The target was a bacterial PIN domain-containing protein.

Target sequence: MFLLDTHTLIWFLDNDSRLPPSTKEQIESAESVFVSIVSLWEIAIKINIGKLTLKTDFQAIEQNLVTQDISILPIDITAIKVYLDLPLHHRDPFDRIIIAQSIDLDLTIVSGDLQFDAYPVTRLWNI

Starting nanobody, with both chains numbered sequentially: EVQLVESGGGLVQPGRSLTLSCAASGFTFSIIAATWYRQAPGKQRELVAFILGGIPVYADSVKGRFTISRDNAKNSIYLQMNSLRPEDTALYYCAADVPDPDDDDDYLLYWGQGTQVTVSS

A model of the two together, with the target as the first chain:
Amino acid sequence: MFLLDTHTLIWFLDNDSRLPPSTKEQIESAESVFVSIVSLWEIAIKINIGKLTLKTDFQAIEQNLVTQDISILPIDITAIKVYLDLPLHHRDPFDRIIIAQSIDLDLTIVSGDLQFDAYPVTRLWNI
Amino acid sequence: EVQLVESGGGLVQPGRSLTLSCAASGFTFSIIAATWYRQAPGKQRELVAFILGGIPVYADSVKGRFTISRDNAKNSIYLQMNSLRPEDTALYYCAADVPDPDDDDDYLLYWGQGTQVTVSS
């Protein structure tokens, strides 16, 4: 069961070549794929402050996720309790929530970010 | 010079209310996530309330009694504390996450100094 990080979600939706084809195939063939609601918040914030331009219309993201059979995970207090205990290996609050949800729900994170390896998570990134 | 300054603490009787404020100044971008922590004497720091993108989350011990909120126009974060109990006695800290103006993929975490809340009869 996979949990995409925010960059993987963006590249998957935009069909961006920065998402390796083998990793894209694994996402497309997986039985269960999730994204965190915090990834949608991060996307919205970065668009609003001018740090991100999507090819995909933000308003269409929910329908695109439904079409791809990708589920949106809400934030539960159990994930926040895990978040509190995370060491400060990196400072991205959205990634820290995603890591917490991965630990809480025992999901494999799909991410090219090597910093995730500092946490007790399984990371998938096939070039 | 980025600063977070807490205020609104004090001595109150059980069952009363207080509002804590966390005023932010010197930030290039708006705060994206904020947390209230507390630390009682001899105890570990614990999360009280967290807000990300307008969605609040609370520790079980304060759920239904405390409310976190944001005022973007004042660049401030609030904690409304109702039905206070002696167990709520602690030094309360705010912390804030903001986008790093120099790195599109990074965020910065800032801490306030803390404000004391004492609940005693």

All structures here were modelled, and every statement about binding is a prediction from those models, not a measurement.

## Variant 1

The binder changes Ala59→Phe in CDR2 and Leu108→Gln in CDR3 lowered predicted affinity, so the starting nanobody remained the working design. Ala59 had only grazed target Ile77, and Leu108 target Arg91. The variant could not be placed reliably, and such marginal contacts did not explain the loss.

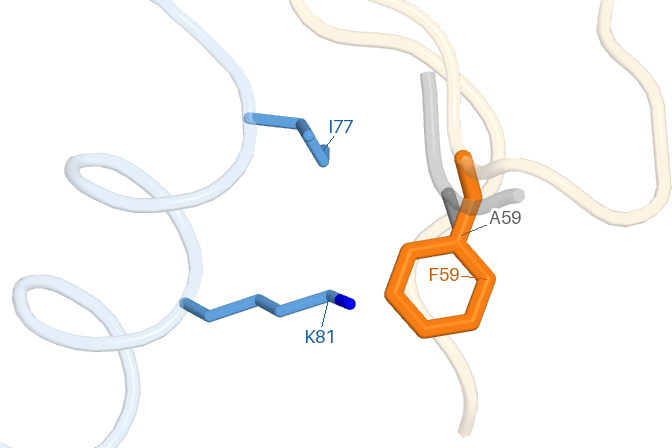
Ala59→Phe near target Ile77 and Lys81, with the old side chain gray, the new one orange and target residues blue. The close-ups each come from a single predicted structure, whose polar contacts are dashed; the text goes by what most predictions agree on, which may be fewer bonds.

## Variant 2

Predicted affinity was lower with Gly53→Asp alone, and the change was dropped. This CDR2 glycine had sat at the edge of target Trp41. No dependable pose emerged, but a carboxylate would probably be costly to strip of water beside that aromatic ring.

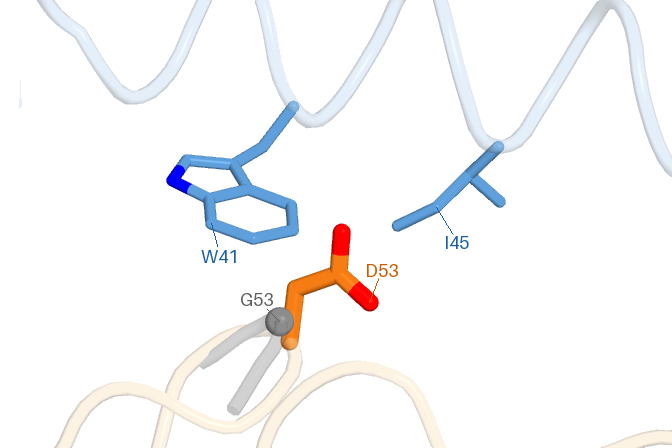
Gly53→Asp, overlaid on the earlier pose, with target Trp41 and Ile45.

## Variant 3

Pro99→Leu in CDR3 left predicted affinity about the same and was not kept. Leucine lay against target Ile49 just as proline had. Elsewhere, binder Pro101 gained a backbone hydrogen bond to target Lys51 while binder Phe29 lost target Ile49, possibly an even trade.

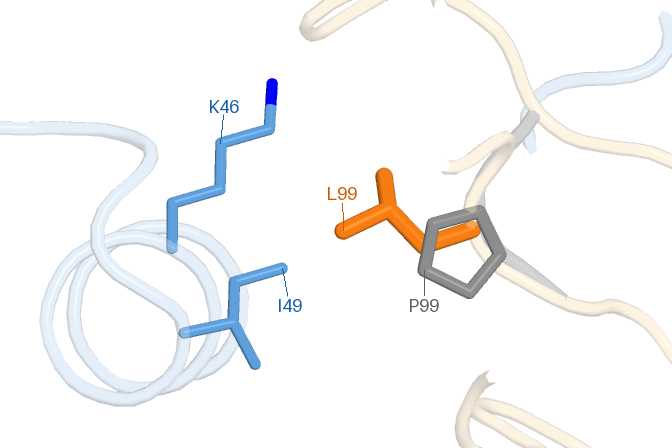
Pro99→Leu beside target Lys46 and Ile49.

## Variant 4

Combining Ile32→Val in CDR1 with Tyr107→Arg and Leu109→Val in CDR3 gave lower predicted affinity. Tyr107 had hydrogen-bonded to target Glu42 and also rested against Lys46, Asp92, Pro93 and Phe94. Ile32 had touched target Ile45 and Phe94, whereas Leu109 hardly reached the target. Losing the well-connected tyrosine was a plausible cause, though no reliable pose was available to support that.

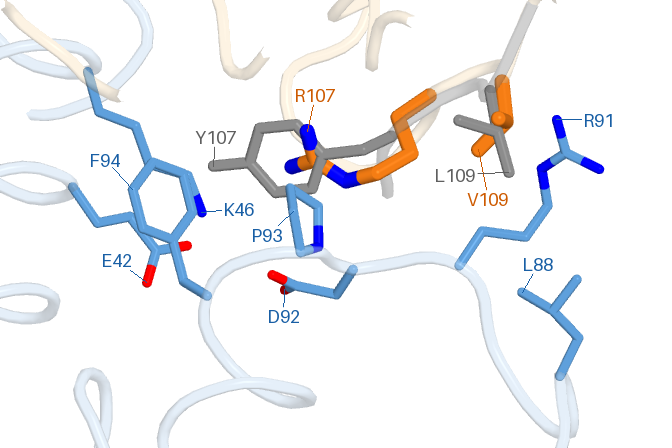
Tyr107→Arg and Leu109→Val, overlaid on the earlier pose, with target Glu42, Lys46, Arg91 and Pro93.

## Variant 5

With Leu52→Phe and Tyr58→Ile in CDR2 and Asp105→Arg in CDR3, predicted affinity was essentially unchanged, and the working design stood. Phe52 kept leucine's contacts with target Val38 and Phe94 and added Trp41, Ile75, Pro93 and Ile97. Ile58 made no lasting contact.

Arg105 still hydrogen-bonded to target His7 but lost aspartate's salt bridge to Lys46, and binder Tyr107 lost its hydrogen bond to target Glu42. These polar losses may have cancelled the broader packing.

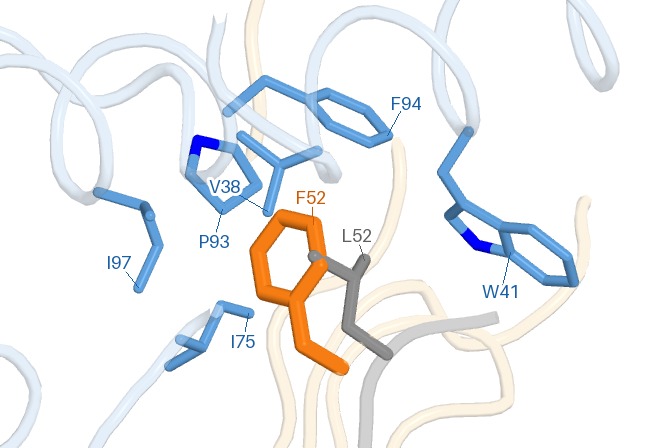
Leu52→Phe among target Val38, Trp41, Ile75, Pro93, Phe94 and Ile97.

## Variant 6

Leu52→Phe, Gly53→Ile and the CDR3 change Asp97→Glu raised predicted affinity, and this became the working design. Phe52 spanned target Val38, Pro93, Phe94 and Ile97. Ile53 put a hydrophobic side chain against target Trp41, Ile45 and Phe94, where glycine had offered almost nothing. Asp97 had simply leaned on target Pro93, but the longer glutamate made a hydrogen bond to Tyr83 and a salt bridge with Arg96.

The pose also shifted. Binder Leu47 and Ile55 picked up target Ile77 and Ile75 respectively, while binder Phe29 and Pro99 left target Ile49 and binder Ile32 left target Ile45. Both fuller packing and the charge pair could have helped, and no single change could be credited.

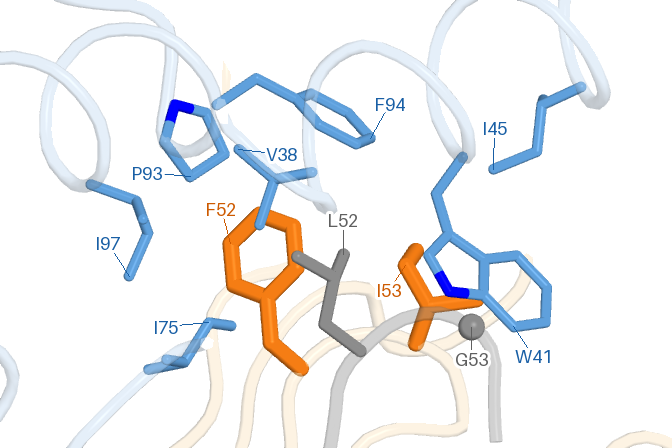
Leu52→Phe and Gly53→Ile with target Val38, Trp41, Ile45, Phe94 and Ile97.

## Variant 7

After Phe52→Gly, Ile53→Asp and Glu97→Ser, predicted affinity was far lower. The complex could not be modelled with confidence. The changes removed the ring lying on target Val38 and Phe94, put a charge where Ile53 had met target Trp41, and took away the partner of target Arg96, probably undermining the center of the interface.

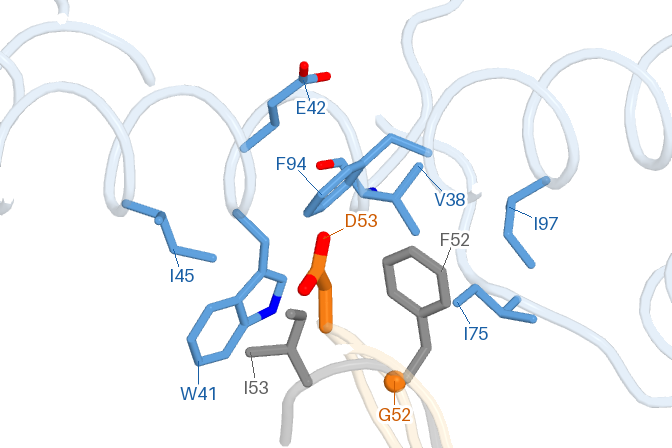
Phe52→Gly and Ile53→Asp, overlaid on the earlier pose, with target Val38, Trp41 and Phe94.

## Variant 8

Phe52→Asp, Ile53→Asp and Val57→His, all in CDR2, lowered predicted affinity sharply. Val57 had nestled among target Ile75, Ile77 and Ile80, so each change replaced a nonpolar contact with a polar group. No trustworthy pose was found even with binder Glu97 retained, suggesting that its salt bridge could not compensate.

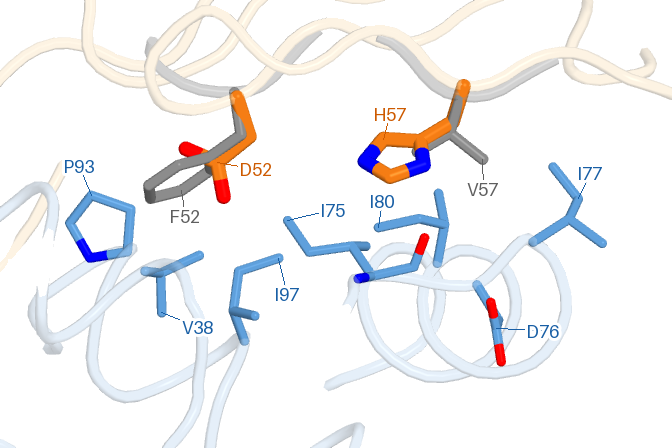
Phe52→Asp and Val57→His, overlaid on the earlier pose, with target Val38, Ile75, Ile77 and Ile80.

## Variant 9

Ser30→Gly, Gly54→Glu and Asp106→Tyr, one in each CDR, gave higher predicted affinity and were carried forward. None of the old residues had held a steady contact. Glu54 now lay against target Trp41, presumably through its methylene groups, and Tyr106 against target His89 and His90, while Gly30 stayed uninvolved. Added contact at the rim may have supplied the gain.

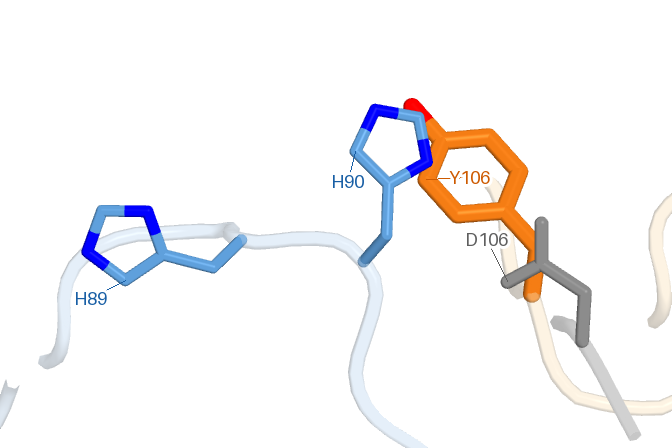
Asp106→Tyr beside target His89 and His90.

## Variant 10

The pair Thr35→Ser in CDR1 and Phe50→Tyr in CDR2 came out far lower in predicted affinity. Thr35 had only brushed target Leu84, but Phe50 had sat among target Ile80, Tyr83, Leu84 and Ile97. The new pose was uncertain. One reasonable inference was that this largely nonpolar site had no room or partner for tyrosine's hydroxyl.

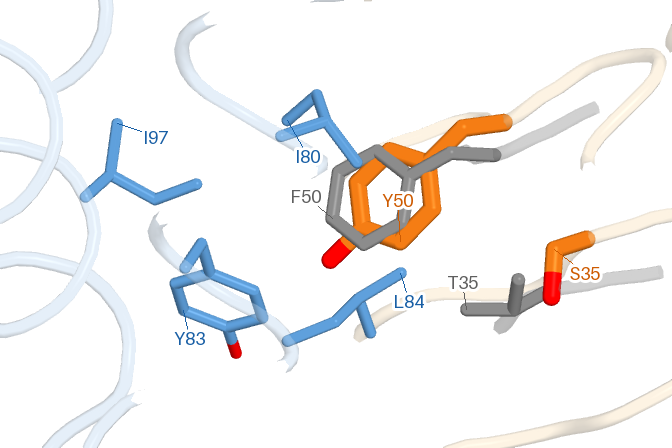
Phe50→Tyr and Thr35→Ser with target Ile80, Tyr83, Leu84 and Ile97.

## Variant 11

With Tyr58→His and Leu109→Ile, predicted affinity was higher, and both entered the working design. His58 skimmed target Ile77 as tyrosine had, and Ile109 gave up leucine's contact with target Leu88. The contacts did not account for the improvement.

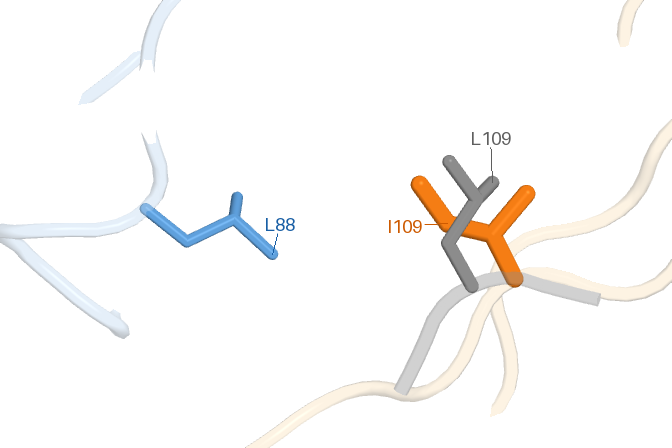
Leu109→Ile near target Leu88.

## Variant 12

Phe52→Glu, Ile53→Asp and Val57→Arg produced a much lower predicted affinity. The old side chains had covered a hydrophobic stretch of the target that included Val38, Trp41, Ile75, Ile80 and Phe94. No convincing pose remained, consistent with that surface offering little to repay the burial of charged groups.

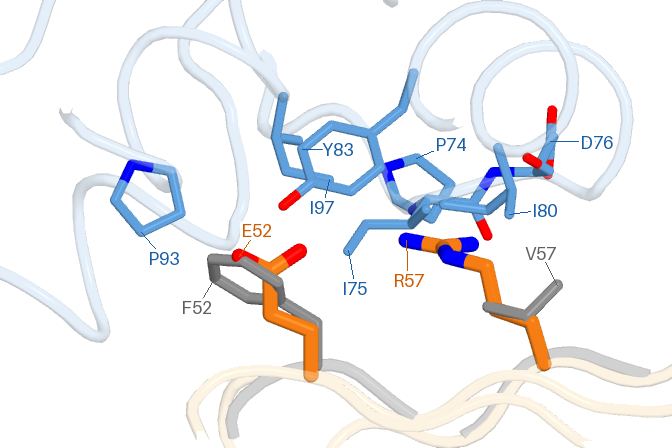
Phe52→Glu and Val57→Arg, overlaid on the earlier pose, with target Ile75, Ile80, Pro93 and Ile97.

## Variant 13

On its own, Ala33→Pro in CDR1 moved predicted affinity higher and was adopted. Alanine had scarcely reached target Tyr83, whereas the proline ring settled against target Pro93. Binder Ile32 lost its contact with that same residue, and binder Glu97 gained packing against target Tyr83. Proline may have helped both by adding nonpolar surface and by stiffening the loop.

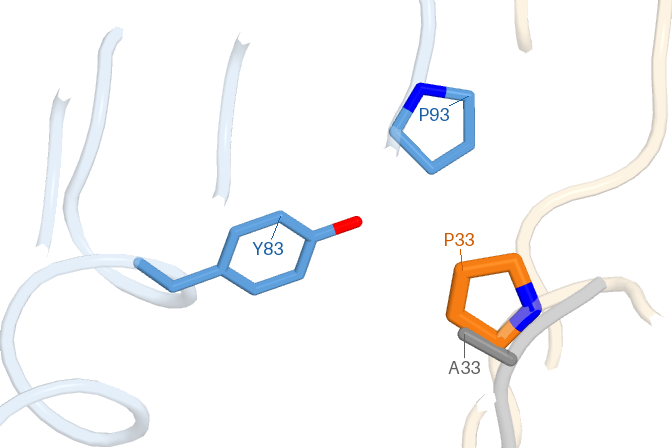
Ala33→Pro with target Tyr83 and Pro93.

## Variant 14

Ile32→Val and His58→Tyr made no real difference to predicted affinity, and neither was kept. Position 32 had no stable contact before or after, and position 58 stayed at the fringe of target Ile77, although binder Glu97 gained a contact with target Leu88. Both positions appeared to tolerate these swaps in this pose.

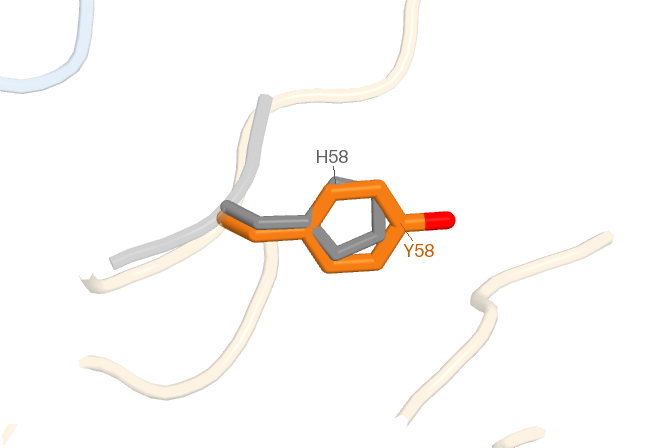
His58→Tyr, with no target residue close enough to be drawn.

## Variant 15

When Ile31→Tyr in CDR1 was combined with Val57→Arg and Tyr107→Lys, predicted affinity was far lower. Ile31 had made only glancing contact with target Ile45 and Phe94. Val57 had occupied the target's Ile75, Ile77 and Ile80 cluster, and Tyr107 had covered target Asp92 and Pro93. Long, charged side chains were probably poor substitutes for that packing, though the variant's placement was unresolved.

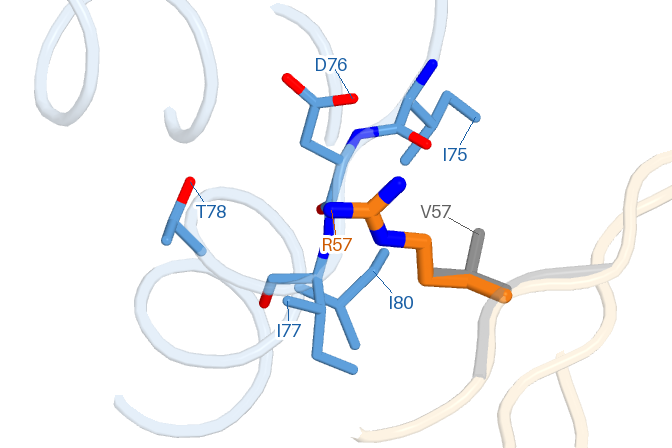
Val57→Arg, overlaid on the earlier pose, with target Ile75, Ile77 and Ile80.

## Variant 16

Glu54→Val with Tyr107→Asp lowered predicted affinity greatly. Valine preserved the contact with target Trp41. Asp107 exchanged the ring's packing on target Asp92 and Pro93 for a salt bridge with Arg96, and binder Phe50 lost target Ile97. The new bridge apparently did not make up for the losses, perhaps partly because it brought a negative charge near target Asp92. A cost from Val54 could not be excluded.

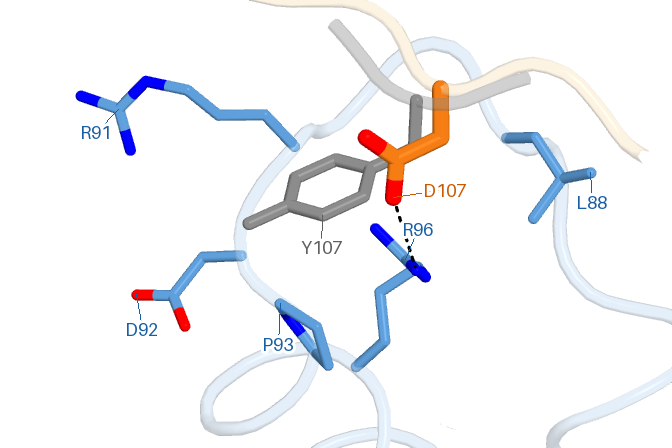
Tyr107→Asp with target Asp92, Pro93 and Arg96.

## Variant 17

Ile53→Gly and Tyr106→Asp, both returns to starting residues, left predicted affinity far lower. Glycine gave up isoleucine's packing on target Trp41 and Phe94. Binder Ile31 gained contacts with both and binder Phe52 reached Trp41, but Phe52 lost target Val38 and binder Glu54 lost target Trp41.

Tyr106 had no persistent contact by this stage, while Asp106 touched and hydrogen-bonded to target His89. That made the missing isoleucine the likelier cause.

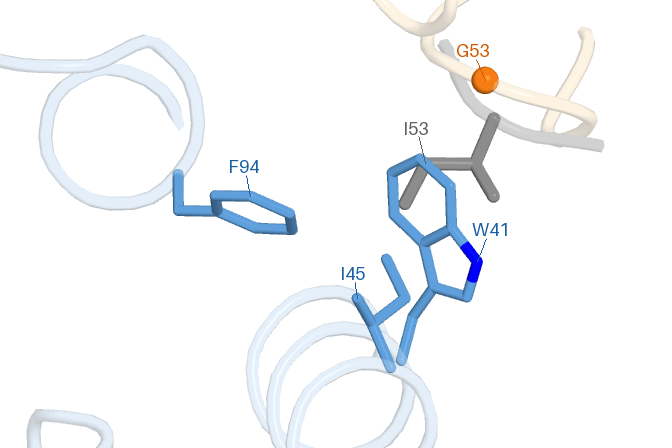
Ile53→Gly with target Trp41, Ile45 and Phe94.

## Variant 18

For Phe50→Tyr, Phe52→Tyr and Tyr106→Asn together, predicted affinity was much lower. Phe50 had contacted target Ile80, Tyr83 and Ile97, and Phe52 target Val38, Pro93, Phe94 and Ile97, while Tyr106 had no firm partner. Without a reliable pose the reason remained tentative, but burying hydroxyls in nonpolar sites would also fit variant 10.

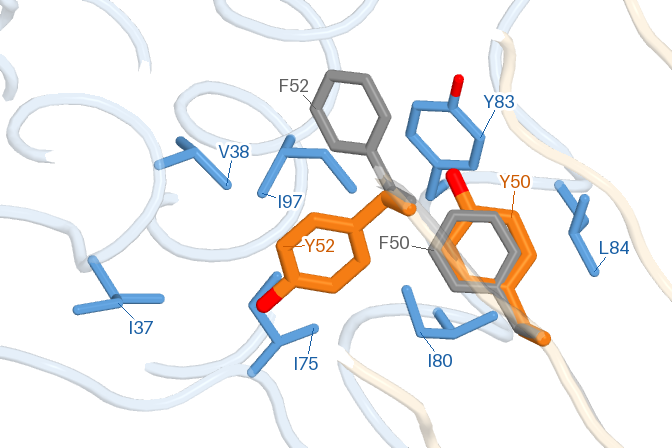
Phe52→Tyr and Phe50→Tyr, overlaid on the earlier pose, with target Val38, Ile80, Tyr83 and Ile97.

## The resulting design

The best design was variant 13, with a confidently modelled interface and far higher predicted affinity than the start. It carried Ser30→Gly, Ala33→Pro, Leu52→Phe, Gly53→Ile, Gly54→Glu, Tyr58→His, Asp97→Glu, Asp106→Tyr and Leu109→Ile.

Final sequence: EVQLVESGGGLVQPGRSLTLSCAASGFTFGIIPATWYRQAPGKQRELVAFIFIEIPVHADSVKGRFTISRDNAKNSIYLQMNSLRPEDTALYYCAAEVPDPDDDDYYLIYWGQGTQVTVSS

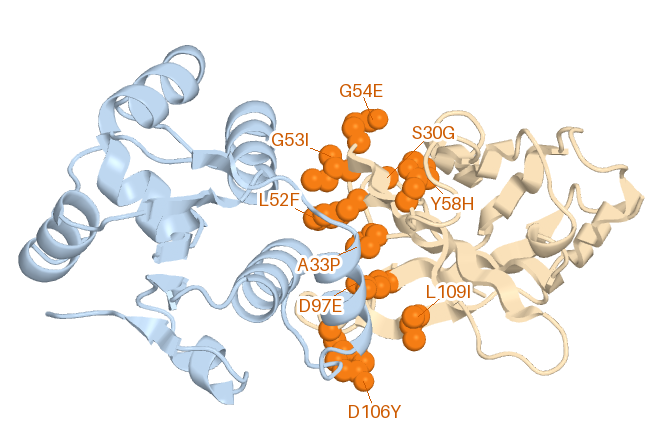
The final complex, with the target pale blue, the binder pale orange and side chains that differ from the start as orange spheres.

The predictions favored a hydrophobic CDR2 laid across the target's helices. Binder Phe50 and Phe52 supplied aromatic rings around target Ile97, Ile53 and Ile55 supplied aliphatic bulk at target Trp41, and Val57 fitted among target Ile75, Ile77 and Ile80. The binder's framework residues Tyr37 and Leu47 extended that surface to target Leu84.

Around this core, the favored binder had proline at 33 and tyrosine at 107 against target Pro93, a side chain at 54 reaching target Trp41, and glutamate at 97 to pair with target Tyr83 and Arg96. The predictions argued against charged residues at binder positions 52, 53, 57 and 107, glycine at 52 or 53, and tyrosine at 50 and possibly 52. Of those penalties, only aspartate at 53 was tested alone, and the rest were inferred from combined changes.